# Refining a nanobody against a copper-binding protein

Our target is a copper-binding protein from Vitreimonas sp.

Target sequence: VPQSAEGVGVVRAIDARNNRITIAHEPIPALGWPSMVMAFQVHSADLLTGIAVGNRVNFTLVNHNGQPMVSALQAQR

Starting nanobody, numbered sequentially along the chain: QVQLVESGGGLVQAGGTLKLSCAASGSTSGIHSMAWYRQAPGKQRELVASIYIGGLINYADSVKGRFTISKDNAENTLYLRMNSLKPEDTAVYYCKAAKSGEYPELEYWGQGTQVTVSS

Backbone model:
């Protein structure tokens, strides 16, 4: 299992109170994932700064305690 | 709607083996992951193992090397083979499924199956 994987997608929801983000992401071949809408825990609230529903984002997933977690998140231009 | 039914729990001596099953039925399309959780009396429910669409598998550190999660897609059945069981593995084991496409994410839980490991 790769230590990390990169993804792209469109933000569908943000739950800043619980540090969670829902992303409609494109396939992530490194994980064998098709396009999906998934909720992810975000490593810290700082990552959500400047991110809004509807943004297209690049993000990095790492394995955190058995679950994928967003460790990097940037809006595309 | 997804229904999850666990089976295979029971009483076993330390060092023993059990195989848990979780049969999924109903509208199972869109499930992106399934997992086993457990809850011992007085403790919080904890993740034991998970399996994602595409075959990504994760285990809690406390069960690595002893437990194996697998899924039979044709039967829509999730398994947990538990080897080298210890008294601290005693808990109710729950099957969970998560579905894509909604916020908050739809989660489905089974009723649980009791595993008791005696010394």

All structures here, and all judgments of whether a change helps, harms or preserves binding, are computed rather than measured.

## The binding loops

Round one changes the nanobody's His32 to Asn, Leu56 to Phe and Ser100 to Ala. Together they are predicted to weaken binding. Originally, His32 rests against target Met36 and Met38, and Ser100 hydrogen-bonds to the backbone of target Val37. The variant cannot be placed reliably, so we cannot tell which replacement matters. The starting design remains the incumbent, our best so far.

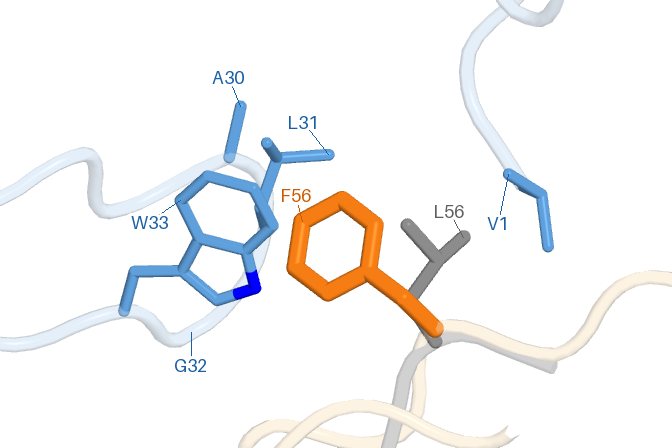
Leu56 to Phe, overlaid on the earlier pose near target Leu31 and Trp33, with the old side chain gray, the new orange and target residues blue. The close-ups each come from a single predicted structure, whose polar contacts are dashed; a bond that most other predictions lack is treated as absent in the text.

Next comes Pro104 to Tyr, in CDR3. Computed binding goes up. Proline has no lasting contact, whereas tyrosine reaches target Ala13, and the added packing plausibly outweighs hydrogen bonds lost elsewhere. This becomes the incumbent.

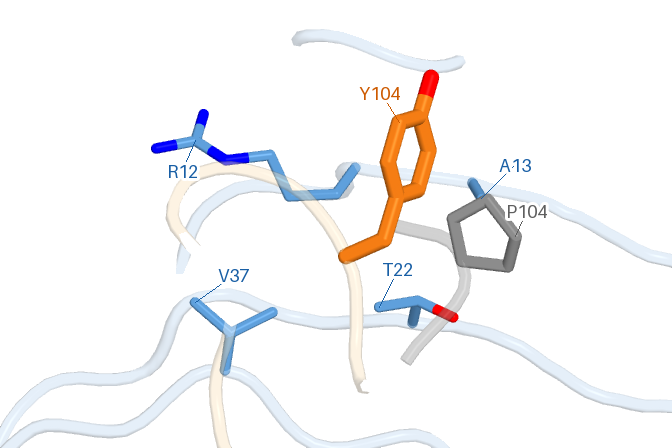
Pro104 to Tyr, near target Arg12 and Ala13.

## CDR2 and the target's loops

Round three takes Ile53 to Lys, which is predicted to be tolerated. Packing against target Met36 goes, but the hydrogen bond to target Trp33 survives, presumably because it uses the binder's backbone. With no gain, we keep isoleucine.

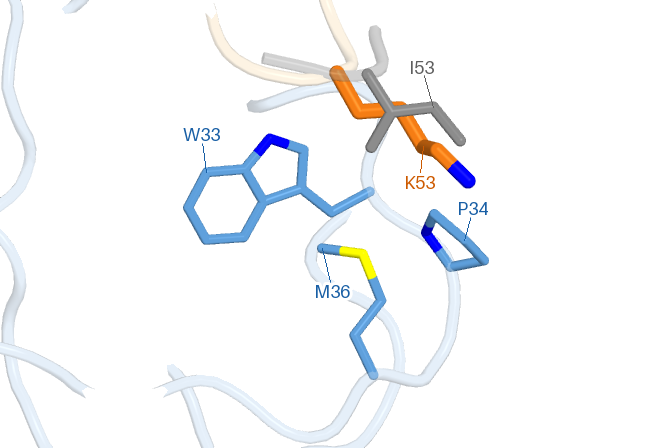
Ile53 to Lys, beside target Trp33, Pro34 and Met36.

What about Tyr59 to Phe? Computed binding is essentially unchanged. Tyrosine only grazes target Asn65 and Gly66, so its hydroxyl probably contributes little. The incumbent stays.

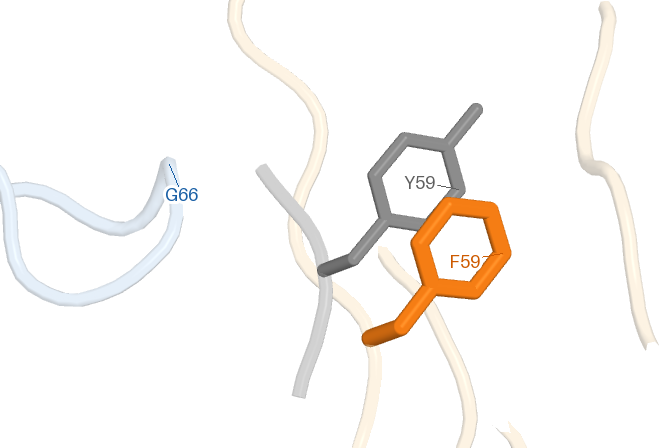
Tyr59 to Phe, beside target Gly66.

Round five combines Ser50 to Gln, Tyr52 to Trp and Tyr103 to Gln, and comes out behind in the prediction. Position 50 loses its hydrogen bond to the backbone of target Gly66, the ring at 52 trades target Trp33 for Gln67, and position 103 nearly lets go of target Arg12. Any of these could contribute, and we keep none.

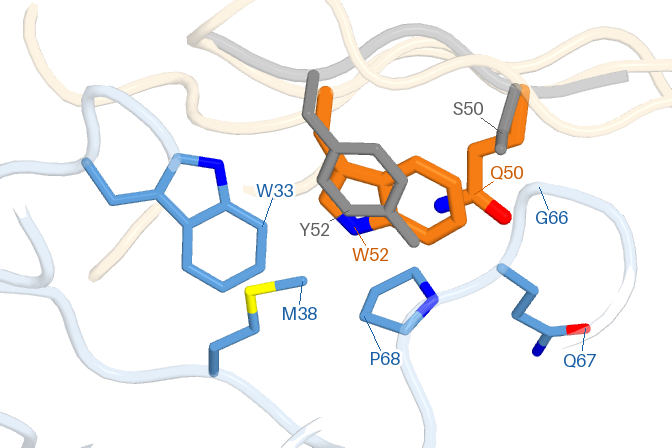
Tyr52 to Trp and Ser50 to Gln, near target Trp33, Gly66 and Gln67.

## CDR3 beside target Arg12

Now take Tyr103 to Val alone. Predicted binding holds about level. Valine still leans on target Arg12, suggesting that this contact needs no aromatic ring. Tyrosine stays in the incumbent.

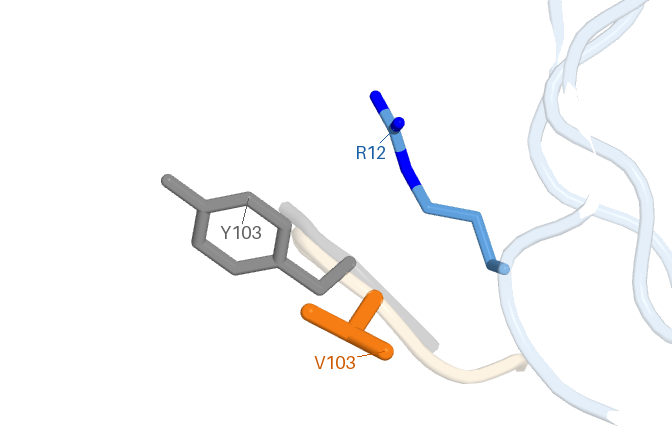
Tyr103 to Val, with target Arg12.

At the same position, we try Tyr103 to Trp. Computed binding drops sharply. Where tyrosine meets target Arg12, we now have no trustworthy structure to inspect. Since valine is accepted, the double ring may simply be too bulky.

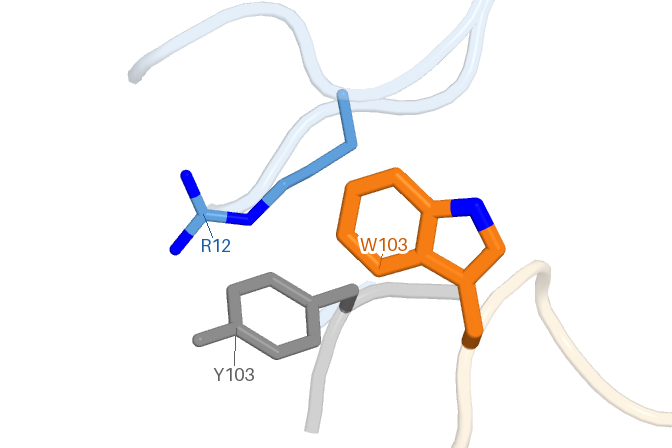
Tyr103 to Trp, overlaid on the earlier pose beside target Arg12.

## Across CDR1, CDR2 and CDR3

Round eight brings Ser33 to Ala, Leu56 to Phe and Tyr104 to Pro. The set is predicted to be very damaging. Phenylalanine finds new partners, including target Leu31 and Pro68, but proline gives up target Ala13. The whole binder also shifts, and its His32 leaves target Met36. We cannot separate these effects here.

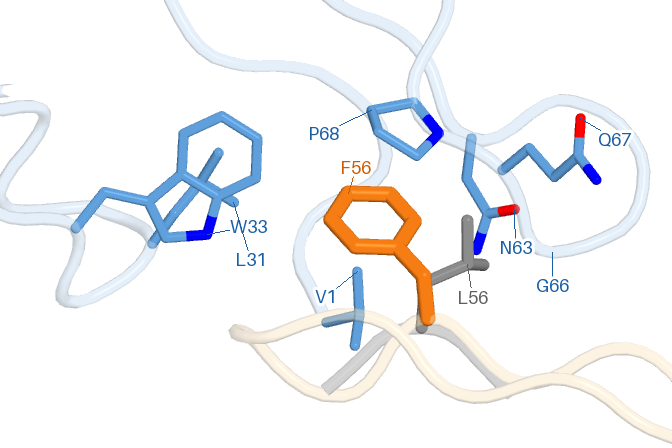
Leu56 to Phe, with the old binder overlaid on the new pose, near target Leu31, Trp33 and Pro68.

Back on the incumbent, we change His32 to Tyr, Ser33 to Val and Tyr104 to Pro. Computed binding goes down. Tyr32 keeps histidine's packing against target Met36 and Met38, and position 33 still makes no stable contact. Proline again loses target Ala13, a likely cost given round two.

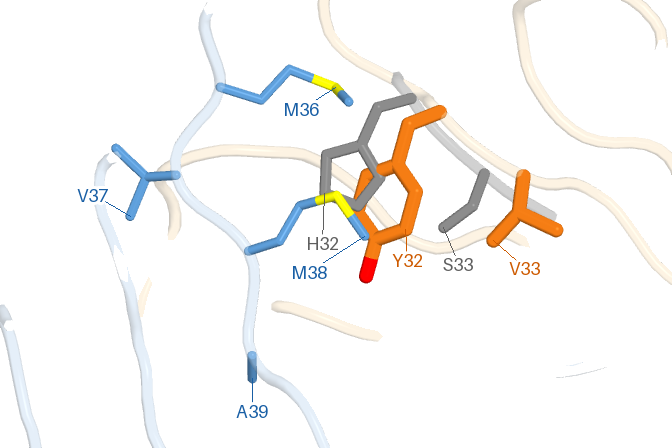
His32 to Tyr and Ser33 to Val, near target Met36 and Met38.

Round ten joins Tyr59 to Phe, Ser100 to Gly and Tyr104 to Arg. This is predicted to weaken binding. Glycine lacks the hydroxyl for a hydrogen bond to target Val37, and arginine fails to keep the packing on target Ala13. The replacement at 59 is neutral alone, so suspicion falls on the other two.

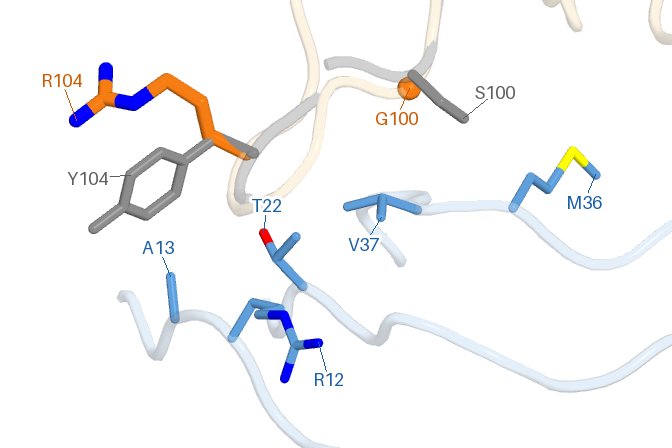
Tyr104 to Arg and Ser100 to Gly, near target Ala13 and Val37.

Now consider Leu56 to Phe by itself. It is predicted to strengthen binding greatly. Leucine packs only against target Val1, while phenylalanine also reaches target Leu31, Trp33, Asn63, Gly66, Gln67 and Pro68. Next door, binder Ile57 gains a backbone-to-backbone hydrogen bond with target Gly66, although binder Leu47 and Ser50 lose their hold on that loop.

The broad, nonpolar ring seems to fill a space that leucine leaves open, and we have a new incumbent. Notice that this replacement also appears in rounds one and eight: a losing combination can hide a useful change.

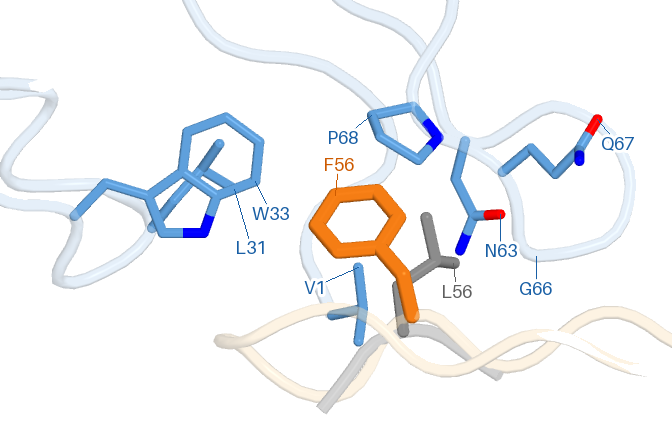
Leu56 to Phe, among target Val1, Leu31, Trp33, Gly66 and Pro68.

## Around target Trp33 to Ala39

Round twelve changes Gly54 to Met, Glu102 to Asp and Glu105 to Val. The variant comes out far behind in the prediction. Methionine meets target Trp33, aspartate keeps a backbone hydrogen bond to target Arg12, and valine adds packing on target Val37 but loses the hydrogen bond to target Ala39. These contacts do not readily explain so large a drop.

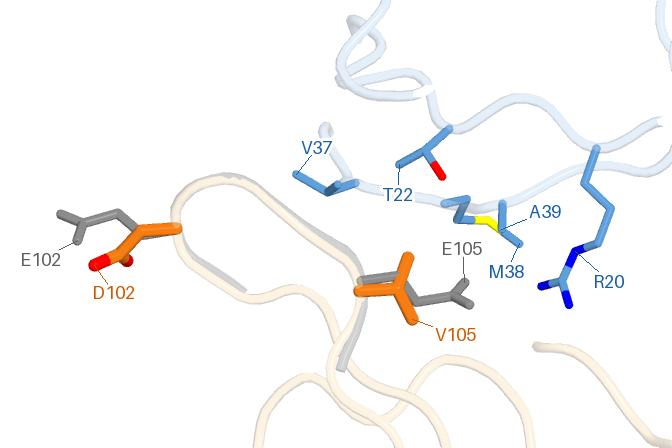
Glu105 to Val and Glu102 to Asp, with target Val37, Met38 and Ala39.

Then we isolate Glu105 to Val, and computed binding falls. Valine lies against target Val37 and Met38 but loses both the packing and the hydrogen bond at target Ala39. In this setting, that appears a poor trade, so glutamate stays.

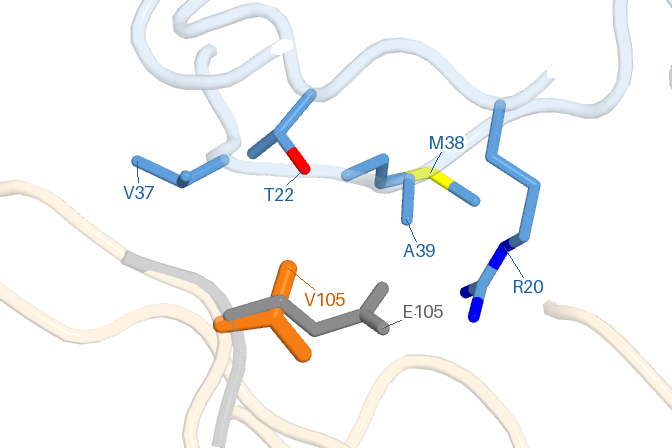
Glu105 to Val, beside target Val37, Met38 and Ala39.

## Binder positions 56 and 104

Round fourteen is Phe56 to Ile, predicted to weaken binding severely. Isoleucine merely brushes target Leu31 and Trp33, and the neighbouring hydrogen bonds to target Asn65 and Gly66 disappear. Being hydrophobic is apparently insufficient without the ring's reach and shape.

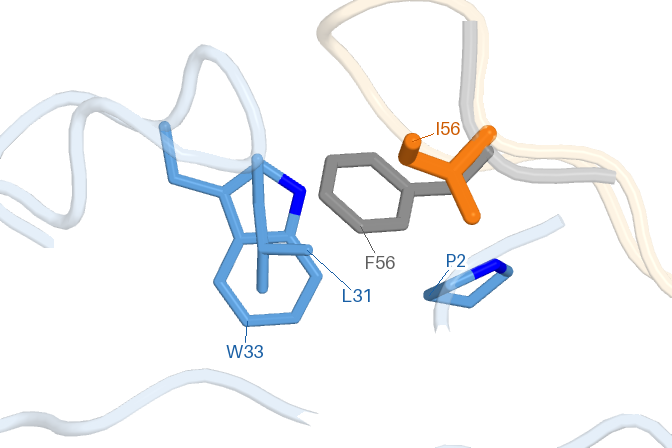
Phe56 to Ile, near target Pro2, Leu31 and Trp33.

Over in CDR3, Tyr104 to Val comes out behind in the prediction. In this incumbent, tyrosine lies against target Arg12 and Ala13. The shorter valine loses both, and binder Tyr103 loses its backbone hydrogen bond to that arginine.

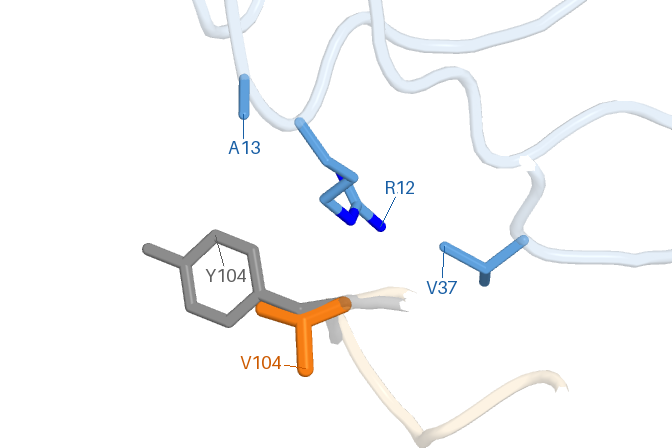
Tyr104 to Val, near target Arg12, Ala13 and Val37.

And Tyr104 to Glu? It is predicted to be damaging. You might expect a negative charge to pair with target Arg12, but no salt bridge appears, and the same contacts vanish as with valine. This spot seems to reward the ring's packing more than charge.

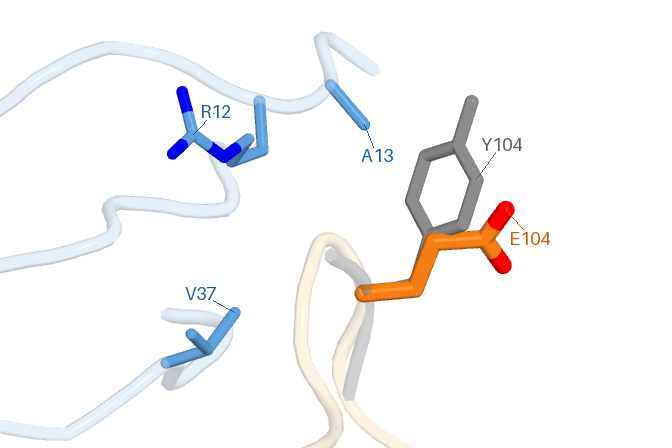
Tyr104 to Glu, near target Arg12, Ala13 and Val37.

Round seventeen takes Phe56 to Ser. Computed binding goes down steeply. Small, polar serine scarcely reaches target Leu31, and the neighbouring hydrogen bonds to target Asn65 and Gly66 go again. Some framework contacts return, evidently without compensating. We keep phenylalanine.

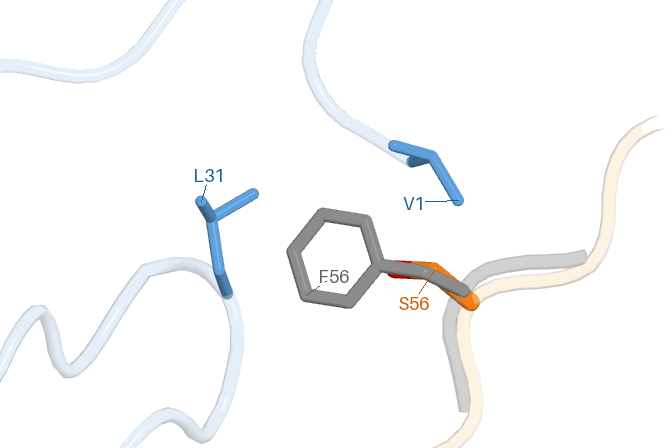
Phe56 to Ser, near target Val1 and Leu31.

## The target strand from Met36 to Ala39

Round eighteen combines His32 to Tyr, Glu102 to Asp and Glu105 to Val. The combination is predicted to be advantageous, and becomes the incumbent. Tyr32 stays against target Met36 and Met38 and hydrogen-bonds to the backbone of target Ala39, whereas histidine bonds to target Val37. Val105 packs along target Val37, Met38 and Ala39, and Asp102 keeps its backbone bond to target Arg12.

Remember that Val105 alone loses ground. Perhaps tyrosine takes over glutamate's bond to target Ala39, letting valine supply nonpolar packing at less cost. That is an inference, since neither Tyr32 nor Asp102 is tested alone.

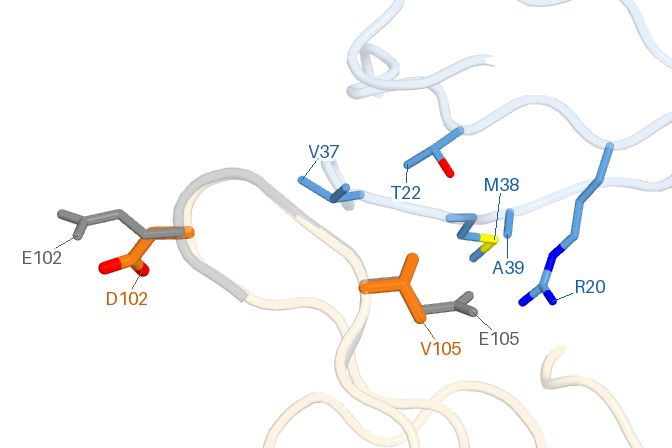
Glu105 to Val and Glu102 to Asp, with target Arg20, Val37, Met38 and Ala39.

Round nineteen changes Ser100 to Ala, and predicted binding weakens dramatically. Alanine still touches target Val37, but loses the hydrogen bond to its backbone and the packing against target Met36. The missing hydroxyl is the likely cause, so serine stays.

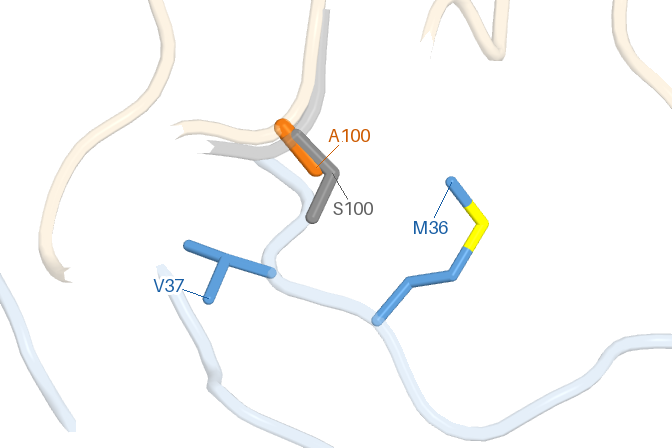
Ser100 to Ala, beside target Met36 and Val37.

## The whole interface

The best design overall comes from round eighteen and is predicted to bind far more strongly than the start. It carries His32 to Tyr, Leu56 to Phe, Glu102 to Asp, Pro104 to Tyr and Glu105 to Val, and its interface is modelled with confidence.

Final sequence: QVQLVESGGGLVQAGGTLKLSCAASGSTSGIYSMAWYRQAPGKQRELVASIYIGGFINYADSVKGRFTISKDNAENTLYLRMNSLKPEDTAVYYCKAAKSGDYYVLEYWGQGTQVTVSS

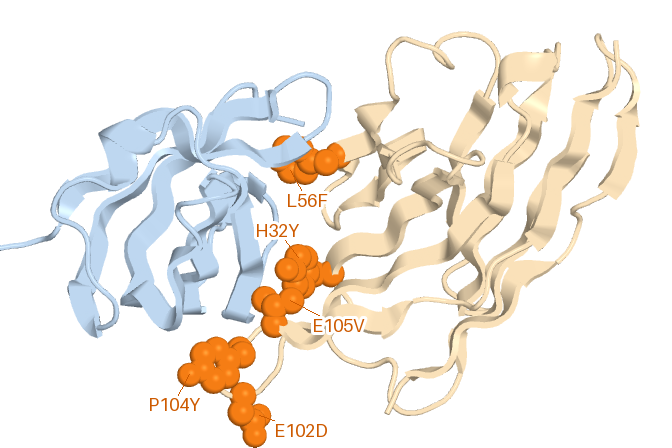
The final complex, with the target pale blue, the binder pale orange and side chains that differ from the start as orange spheres.

So what does this target want? The predictions favor phenylalanine at binder position 56, spanning target Leu31, Trp33 and the region from Asn63 to Pro68. They favor serine at 100, bonding to the backbone of target Val37, and tyrosine at 104, although its packing on target Ala13 is not a steady feature of the final model. Along the target strand from Met36 to Ala39, they favor nonpolar packing with a hydrogen bond to Ala39, supplied by binder Val105 and Tyr32 in a set that includes Asp102.

There is some latitude: the binder tolerates lysine at 53, phenylalanine at 59 and valine at 103 in these calculations. The predictions argue against aliphatic or small residues at 56, removing the hydroxyl at 100, tryptophan at 103, giving up the aromatic ring at 104, and introducing valine at 105 on its own.